Editing a nanobody against a DUF1330 protein

The target is a DUF1330 domain-containing protein from Gammaproteobacteria. The nanobody's site is a largely helical surface, with charged side chains surrounding a few small or nonpolar ones and a loop along one edge. All structures and binding outcomes here are computed by a prediction model, and none has been measured in an assay.

Target sequence: MAGFVIGDTKTPIQMVNLLKFKDKAEYKDGRETELTGEEAYKIYATEVAGHLKKVGGKLIFSGIVSRLVIGEVDELWDWVAIAEYPNRKAMRSMIMDKDYQESEKHRSAGLSGQLNIETKTHQ

Starting nanobody: QVQLQESGGGLVQAGGSLRLSCVASGRSLSGFTTVWFRQAPGKERKFVAAILQEFSSYAESVKGRFTISRDNAKNTVHLQMNSLKPEDTAVYYCHSRDLSGGPDYWGKGTQVTVSS

This is the structural model for those sequences.
Amino acid sequence: MAGFVIGDTKTPIQMVNLLKFKDKAEYKDGRETELTGEEAYKIYATEVAGHLKKVGGKLIFSGIVSRLVIGEVDELWDWVAIAEYPNRKAMRSMIMDKDYQESEKHRSAGLSGQLNIETKTHQ
Amino acid sequence: QVQLQESGGGLVQAGGSLRLSCVASGRSLSGFTTVWFRQAPGKERKFVAAILQEFSSYAESVKGRFTISRDNAKNTVHLQMNSLKPEDTAVYYCHSRDLSGGPDYWGKGTQVTVSS
């Protein structure tokens, strides 16, 4: 993917996360767990707040999907989270950080599906 | 060696409050994620709340009633439990995890019993 092609690297980005949880968390390292997917994700959510702050980012929205008001889909997402980063480089720095990668294990363990959509503020 | 010790459990009437403490020895709790879990008789261990620095998360069943906090001077994490219900009855465990992938640690648990 050419996501690092030259463009405005000073503009903040808002990453929209659409999240679907597993019933039971499953870790790739094989650790046994009694956590639900959502419970594992909440451990990650606690830790990622620190990772975001470290790179100048922040969580700007988190919400449980309660219902579909208009439209048609086969399944709804469980949760929406929106994180703001000062730029793409800040997000990349967080993703490459070894401590973040340890926290990310809880994210991966908790999710059965995700979309991670970059947006920028209009105006 | 790292050891975690919970305290503050006991018997309380529904609607009452308890304050649990988790004291660590052998390492500072600052910089580590502390998680409270609970296990009711015959049930699986369930997430209650987590704290790292100023950041916290809660199970939906306890949100608004429980507050997790950290006292760095005493190397202690607290769980303030208000508006207790009989379904909050469980052994409560303190769990500490290293962001760097080091070993996890568990306390021995403290019993909380909420009578109706």

Numbering is sequential along each chain, not by an antibody scheme. The target's main helical stretch runs from Glu38 to Lys53, flanked by Arg31 to Thr36 in the loop and by a second patch around Asp99. The nanobody meets it with its CDR loops and part of its framework. Each trial edits the nanobody and is compared with the parent sequence, the best design up to that point.

Trial 1 is S57N/S100H, and the modelled interface improves. In CDR2, Asn57 keeps serine's hydrogen bond to target Thr46 but gives up the one to the Lys42 backbone. In CDR3, Ser100 only grazes the target, whereas the longer His100 rests against target Asp99 and hydrogen-bonds to it. That contact is a plausible source of the gain, though the edits are not separated. Both enter the parent sequence.

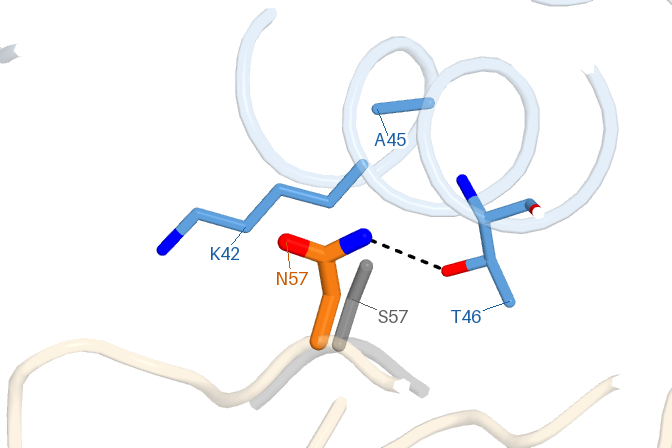
S57N near target Lys42, Ala45 and Thr46, with the old side chain gray, the new one orange and target residues blue. Throughout, dashed lines are the polar contacts of just the one model drawn; the text follows the consensus of the predictions, so the two can differ.

Trial 2, S56M/R97P, ranks far worse. Met56 in CDR2 loses serine's faint contact with target Thr46. In CDR3, Arg97 forms a salt bridge with target Glu47 and a hydrogen bond with His106; proline can make neither and lies against Ile43 instead. The pose shifts, and framework Phe47 leaves target Glu39 and Ile43. Lost polar contacts and a stiffer loop may both contribute.

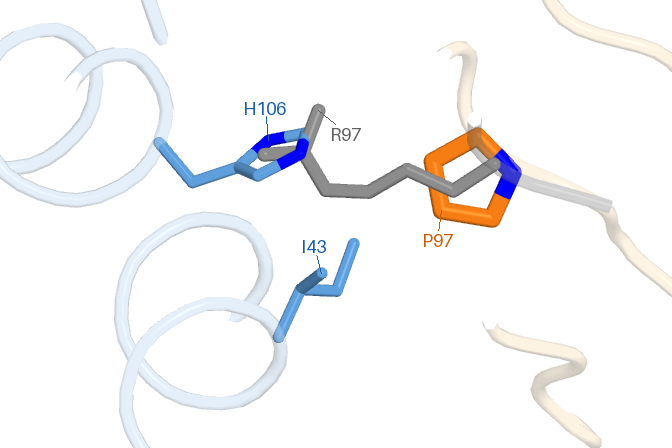
R97P with target Ile43 and His106, the old binder laid onto the new pose.

Trial 3 makes G101N, and the ranking is essentially unchanged. Gly101 in CDR3 only brushes target Glu102, and asparagine finds no lasting partner. Binder Arg97 stops leaning on target His106, at no evident cost. The edit is not kept.

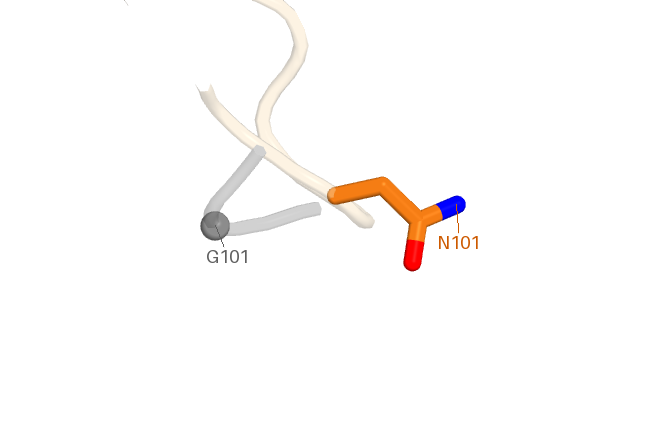
G101N, the old binder laid onto the new pose, with no target residue close enough to draw.

With N57M/G101S in trial 4, the modelled interface deteriorates. Met57 trades the hydrogen bond to target Thr46 for nonpolar contact with Lys42, Ala45 and Trp79, while Ser101 gains a hydrogen bond to target Glu102. Binder Tyr58 and Glu60 lose their hydrogen bond and salt bridge to Lys42, suggesting that methionine's bulk disturbs the polar contacts around it.

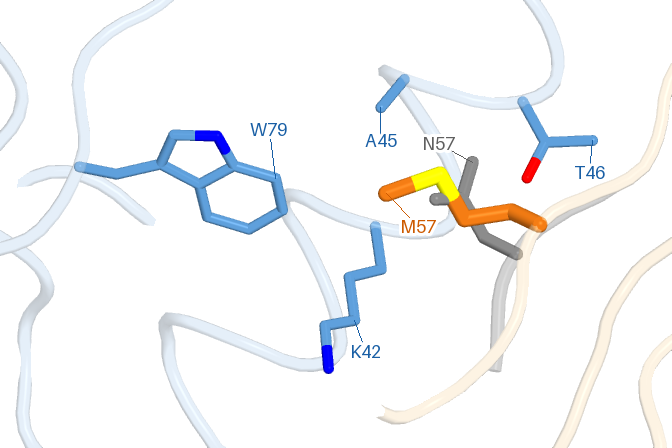
N57M with target Lys42, Ala45, Thr46 and Trp79.

Trial 5 tests N57K, which ranks far worse. The model can no longer place the nanobody reliably, so the new contacts are unknown. A long, positive side chain close to target Lys42 is probably a poor substitute for the compact amide that bonds to Thr46.

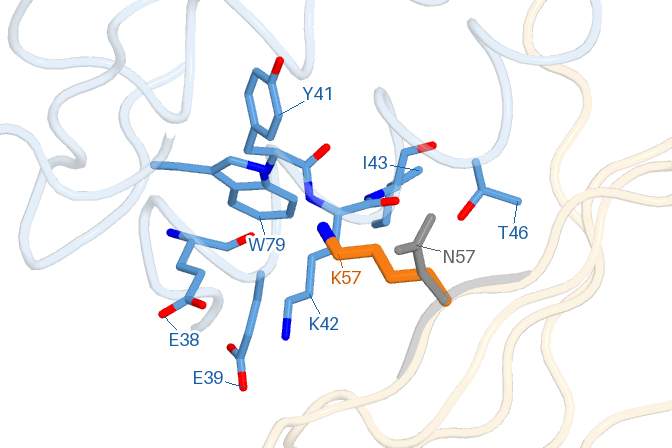
N57K laid onto the earlier design's pose, with target residues including Lys42, Ile43, Thr46 and Trp79.

In trial 6, L52K/F55Y is predicted to bind more weakly. Both edits lie in CDR2. Leu52 sits against target Glu47, but lysine only skims it and Thr46, forming no salt bridge despite its charge. Tyr55 keeps phenylalanine's contacts with target Ala49 and Gly50 and loses Lys53. Binder Asn57 also loses its bond to Thr46. Either edit could be loosening the loop's fit.

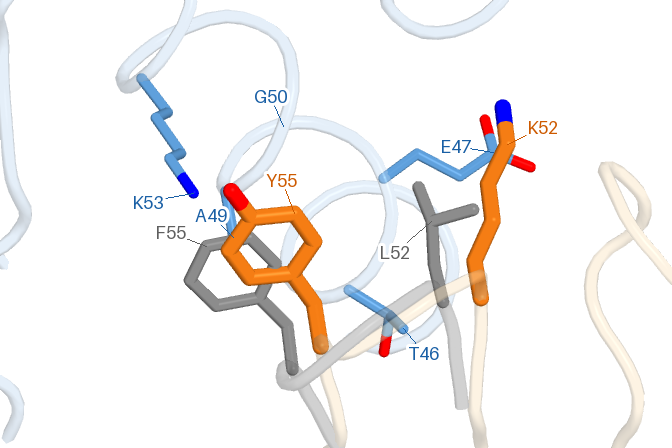
L52K and F55Y with target Thr46, Glu47, Ala49, Gly50 and Lys53.

Trial 7, Y58L/R97G, ranks worse. In CDR2, Tyr58's backbone hydrogen bond to target Lys42 disappears, and Gly97 has no side chain to reach target Glu47 or His106. Binder Leu99 also comes off Glu47, and His100 stops resting on target Asp99. These losses would fit a more flexible CDR3, but the pair does not isolate a cause.

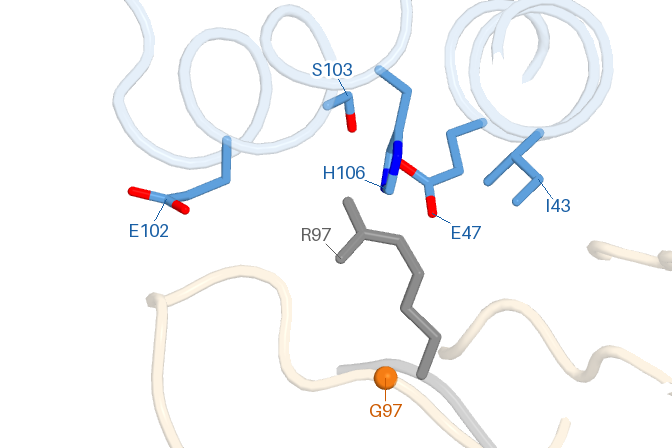
R97G with target Ile43, Glu47, Glu102, Ser103 and His106.

Trial 8 is L52Y, and the modelled interface improves greatly. Where leucine meets only target Glu47, tyrosine spreads across Thr46, Glu47 and Gly50. Glycine has no side chain, so it leaves a shallow spot on the helix that a broad ring can plausibly cover. The gain belongs to this single edit, and Tyr52 joins the parent sequence.

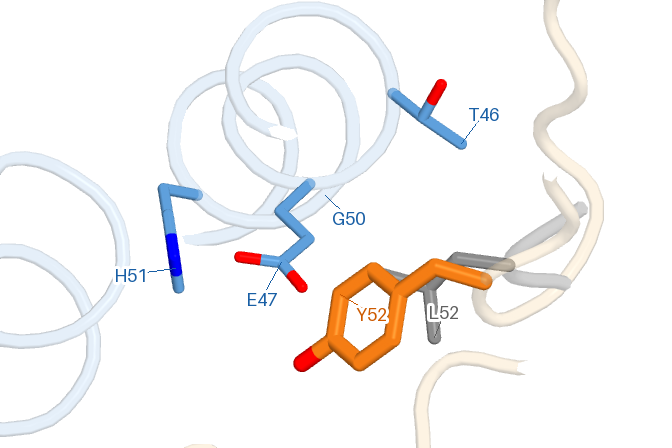
L52Y with target Thr46, Glu47, Gly50 and His51.

Trial 9 brings L29I/H100R, which ranks better. Position 29 in CDR1 has no lasting target contact with either side chain. Arg100 stays against target Asp99 and turns histidine's hydrogen bond into a salt bridge, a good match for an acidic patch and the likelier cause of the gain. Binder Val35 now meets target Ile43 and binder Leu99 reaches His51, while Arg97 lets go of Glu47 and His106. Both edits are carried forward.

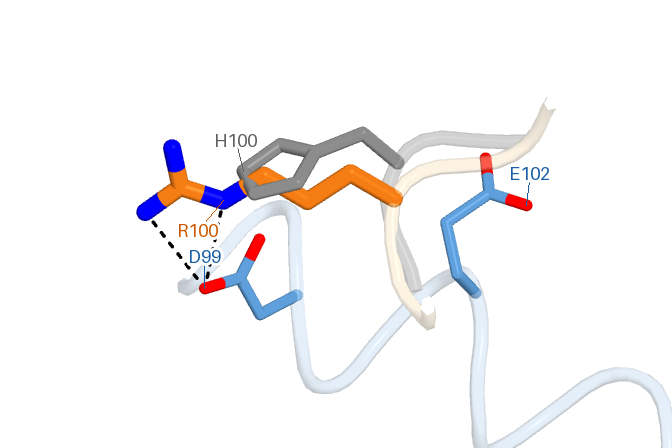
H100R with target Asp99 and Glu102.

In trial 10, S56T/R97K makes the modelled interface deteriorate. Thr56, like serine, only grazes target Thr46. Arg97 by now just sits near the like-charged target Arg31, which lysine scarcely reaches. Binder Leu99 loses target His51, so position 97 may help shape CDR3, but the edited residues' own contacts do not explain the result.

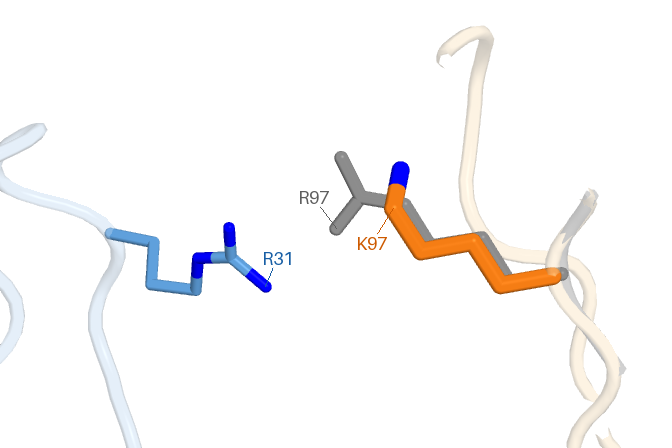
R97K with target Arg31.

Trial 11, F55L, is predicted to bind much more weakly. Phe55 lies across target Ala49, Gly50 and Lys53, and leucine retains only Ala49. Framework contacts with target Glu34 and Glu39 also rearrange. Being nonpolar is apparently not enough here: the ring's breadth seems necessary to span the helix.

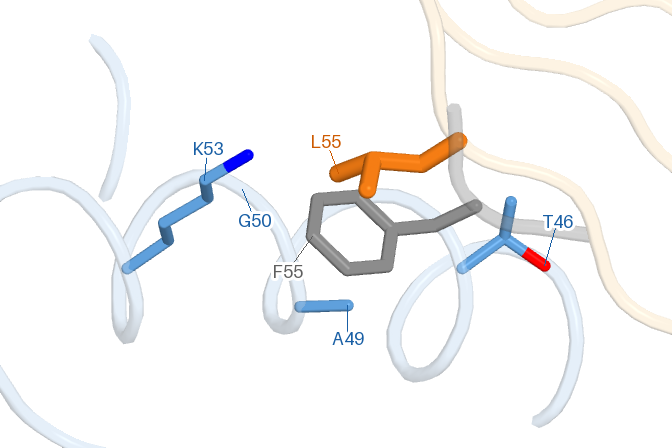
F55L with target Thr46, Ala49, Gly50 and Lys53.

Trial 12 makes G101E/P103K, and the design ranks about level with the parent sequence. Neither CDR3 position holds a target contact before or after, which probably explains why the new charges are tolerated. Binder Leu99 loses target His51 here too, so that contact alone seems not to be decisive. Neither edit is kept.

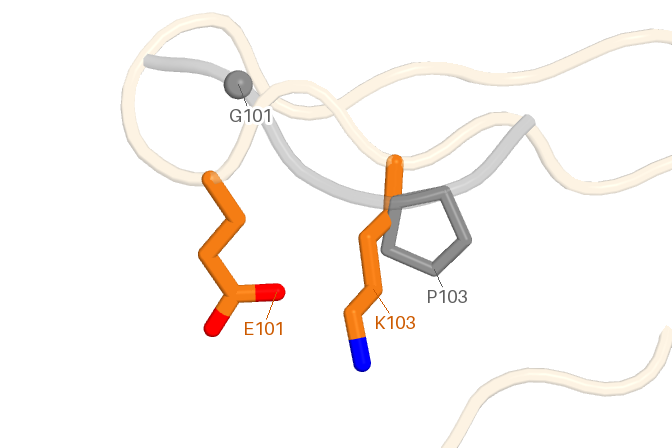
G101E and P103K, with no target residue close enough to draw.

With F55K in trial 13, the modelled interface deteriorates sharply. Lysine, like leucine, keeps target Ala49 but loses Gly50 and Lys53, and binder Glu60's salt bridge to target Lys42 goes too. Repulsion from Lys53 may add to the cost, but the missing ring is what both substitutions share.

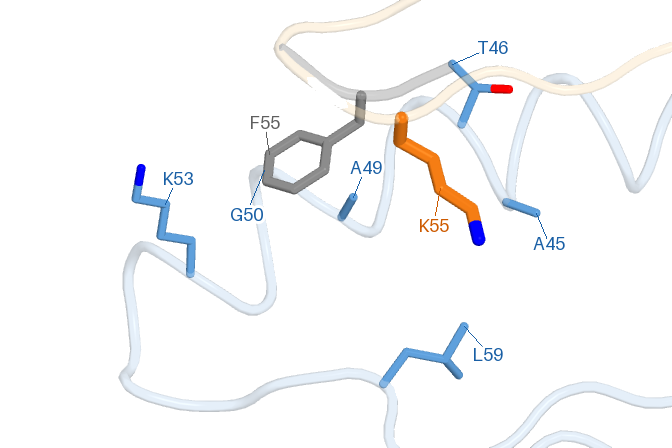
F55K with target residues including Ala49, Gly50 and Lys53.

Trial 14, Y58I/L99R, ranks worse. Ile58 lacks the backbone hydrogen bond to target Lys42. Binder Leu99 nestles among target Glu47, His51 and Asp99; arginine keeps Glu47 and gains a salt bridge and a hydrogen bond to Asp99, but leaves His51. The pose shifts and binder Val35 comes off target Ile43, so the added charge pair does not appear to make up for the altered fit.

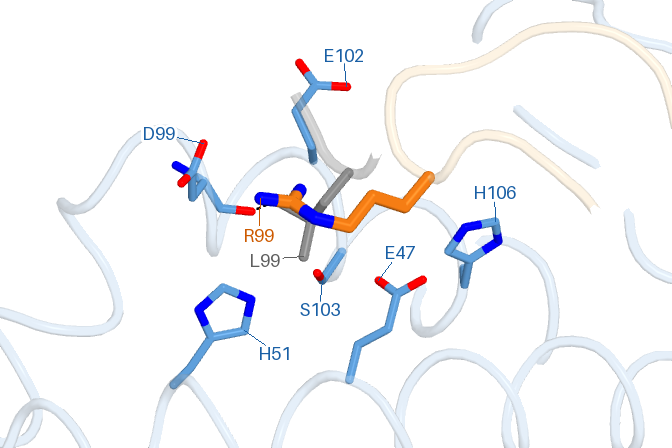
L99R with target Glu47, His51, Asp99, Glu102, Ser103 and His106.

Trial 15 tests Y58L alone, and the modelled interface holds steady. The hydrogen bond to target Lys42 survives, as it can when it comes from the binder's backbone. This points toward R97G as the costlier edit in trial 7, although the parent sequence has changed since then. Tyr58 stays.

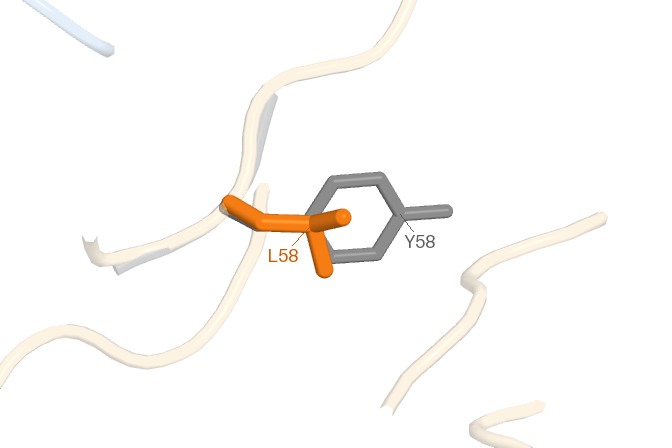
Y58L, with no target residue close enough to draw.

In trial 16, E54W/N57T is predicted to bind more weakly. Glu54 in CDR2 forms a salt bridge with target Lys53, whereas tryptophan finds no stable contact. Thr57 keeps the hydrogen bond to target Thr46, adds one to the Lys42 backbone and fits against Ala45 and Thr46. Since position 57 gains contacts, the lost salt bridge is the more likely explanation.

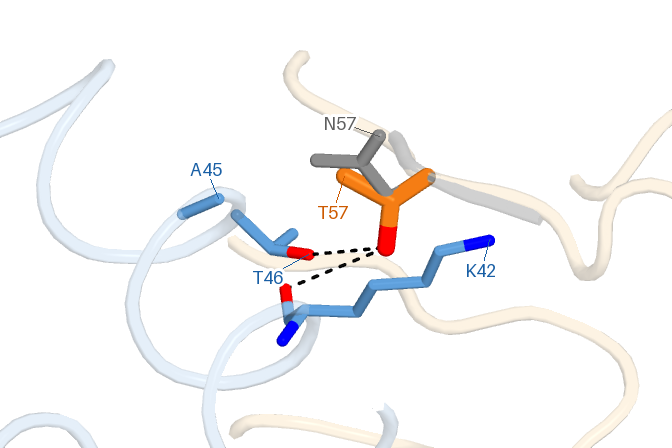
N57T with target Lys42, Ala45 and Thr46.

Trial 17, Y52R/L99P, ranks far worse. Arg52 keeps target Glu47 but loses tyrosine's contact with Thr46 and, like lysine earlier, forms no salt bridge. Pro99 retains Glu47 while losing target His51 and Asp99. Binder Arg45 and Glu60 also lose their links to target Glu34 and Lys42. Both edits reduce coverage of the site, and their shares cannot be separated.

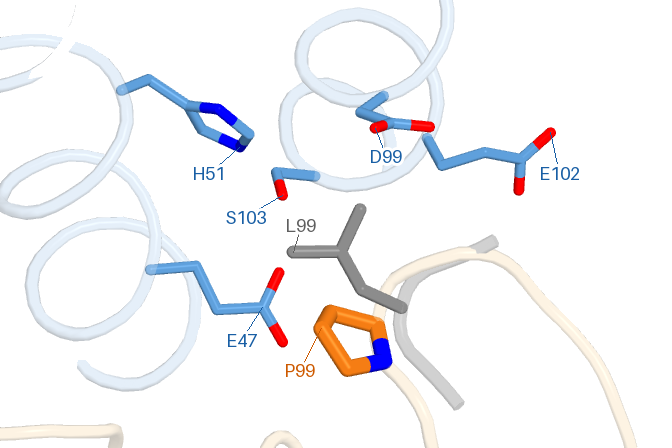
L99P with target Glu47, His51, Asp99, Glu102 and Ser103.

Trial 18 is T33M/L99I, and the design ranks far worse. The model finds no dependable placement for it. In the parent sequence, CDR1's Thr33 hydrogen-bonds to target Glu47, which binder Leu99 also touches. Methionine lacks the hydroxyl and isoleucine branches closer to the backbone, so either could upset the fit around that glutamate.

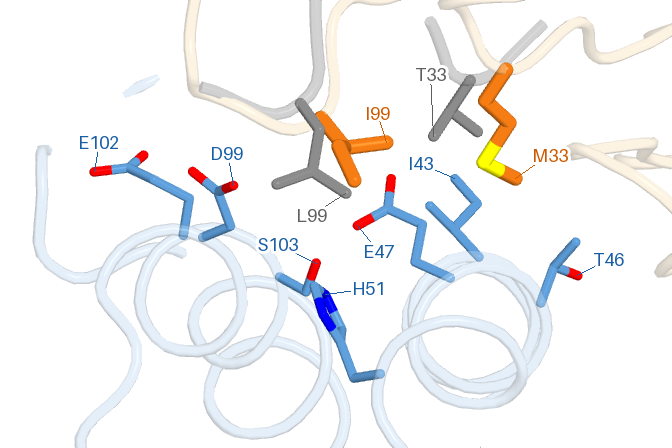
T33M and L99I with target residues including Ile43, Glu47, His51 and Asp99.

The best design overall is the one from trial 9, carrying L29I/L52Y/S57N/S100R. It ranks far better than the starting nanobody, and its interface is predicted with confidence.

Final nanobody: QVQLQESGGGLVQAGGSLRLSCVASGRSISGFTTVWFRQAPGKERKFVAAIYQEFSNYAESVKGRFTISRDNAKNTVHLQMNSLKPEDTAVYYCHSRDLRGGPDYWGKGTQVTVSS

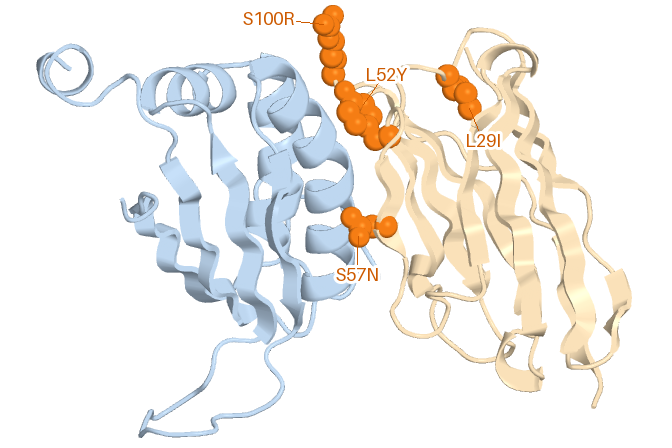
The final complex, with the target pale blue, the binder pale orange and side chains that differ from the start as orange spheres.

The predictions favor a binder that covers the target's helix from Thr46 to Lys53 with aromatic rings, tyrosine at 52 and phenylalanine at 55, the positions best supported by single edits. They also favor a compact polar side chain at 57 bonding to target Thr46 and, on evidence from paired edits, Thr33 and Leu99 around target Glu47 and arginine retained at 97. Charges suit the rim, where binder Glu54, Glu60 and Arg100 pair with target Lys53, Lys42 and Asp99. Framework Phe37, Arg45 and Phe47 support the interface from target Glu34 to Ile43, though they are never varied. Positions 101 and 103 look tolerant, and 58 accepts leucine when its backbone bond survives. The predictions argue against losing the ring at 55, against long side chains at 57, against positive charges at 52 and, less certainly, against proline or glycine at 97 and replacing Leu99.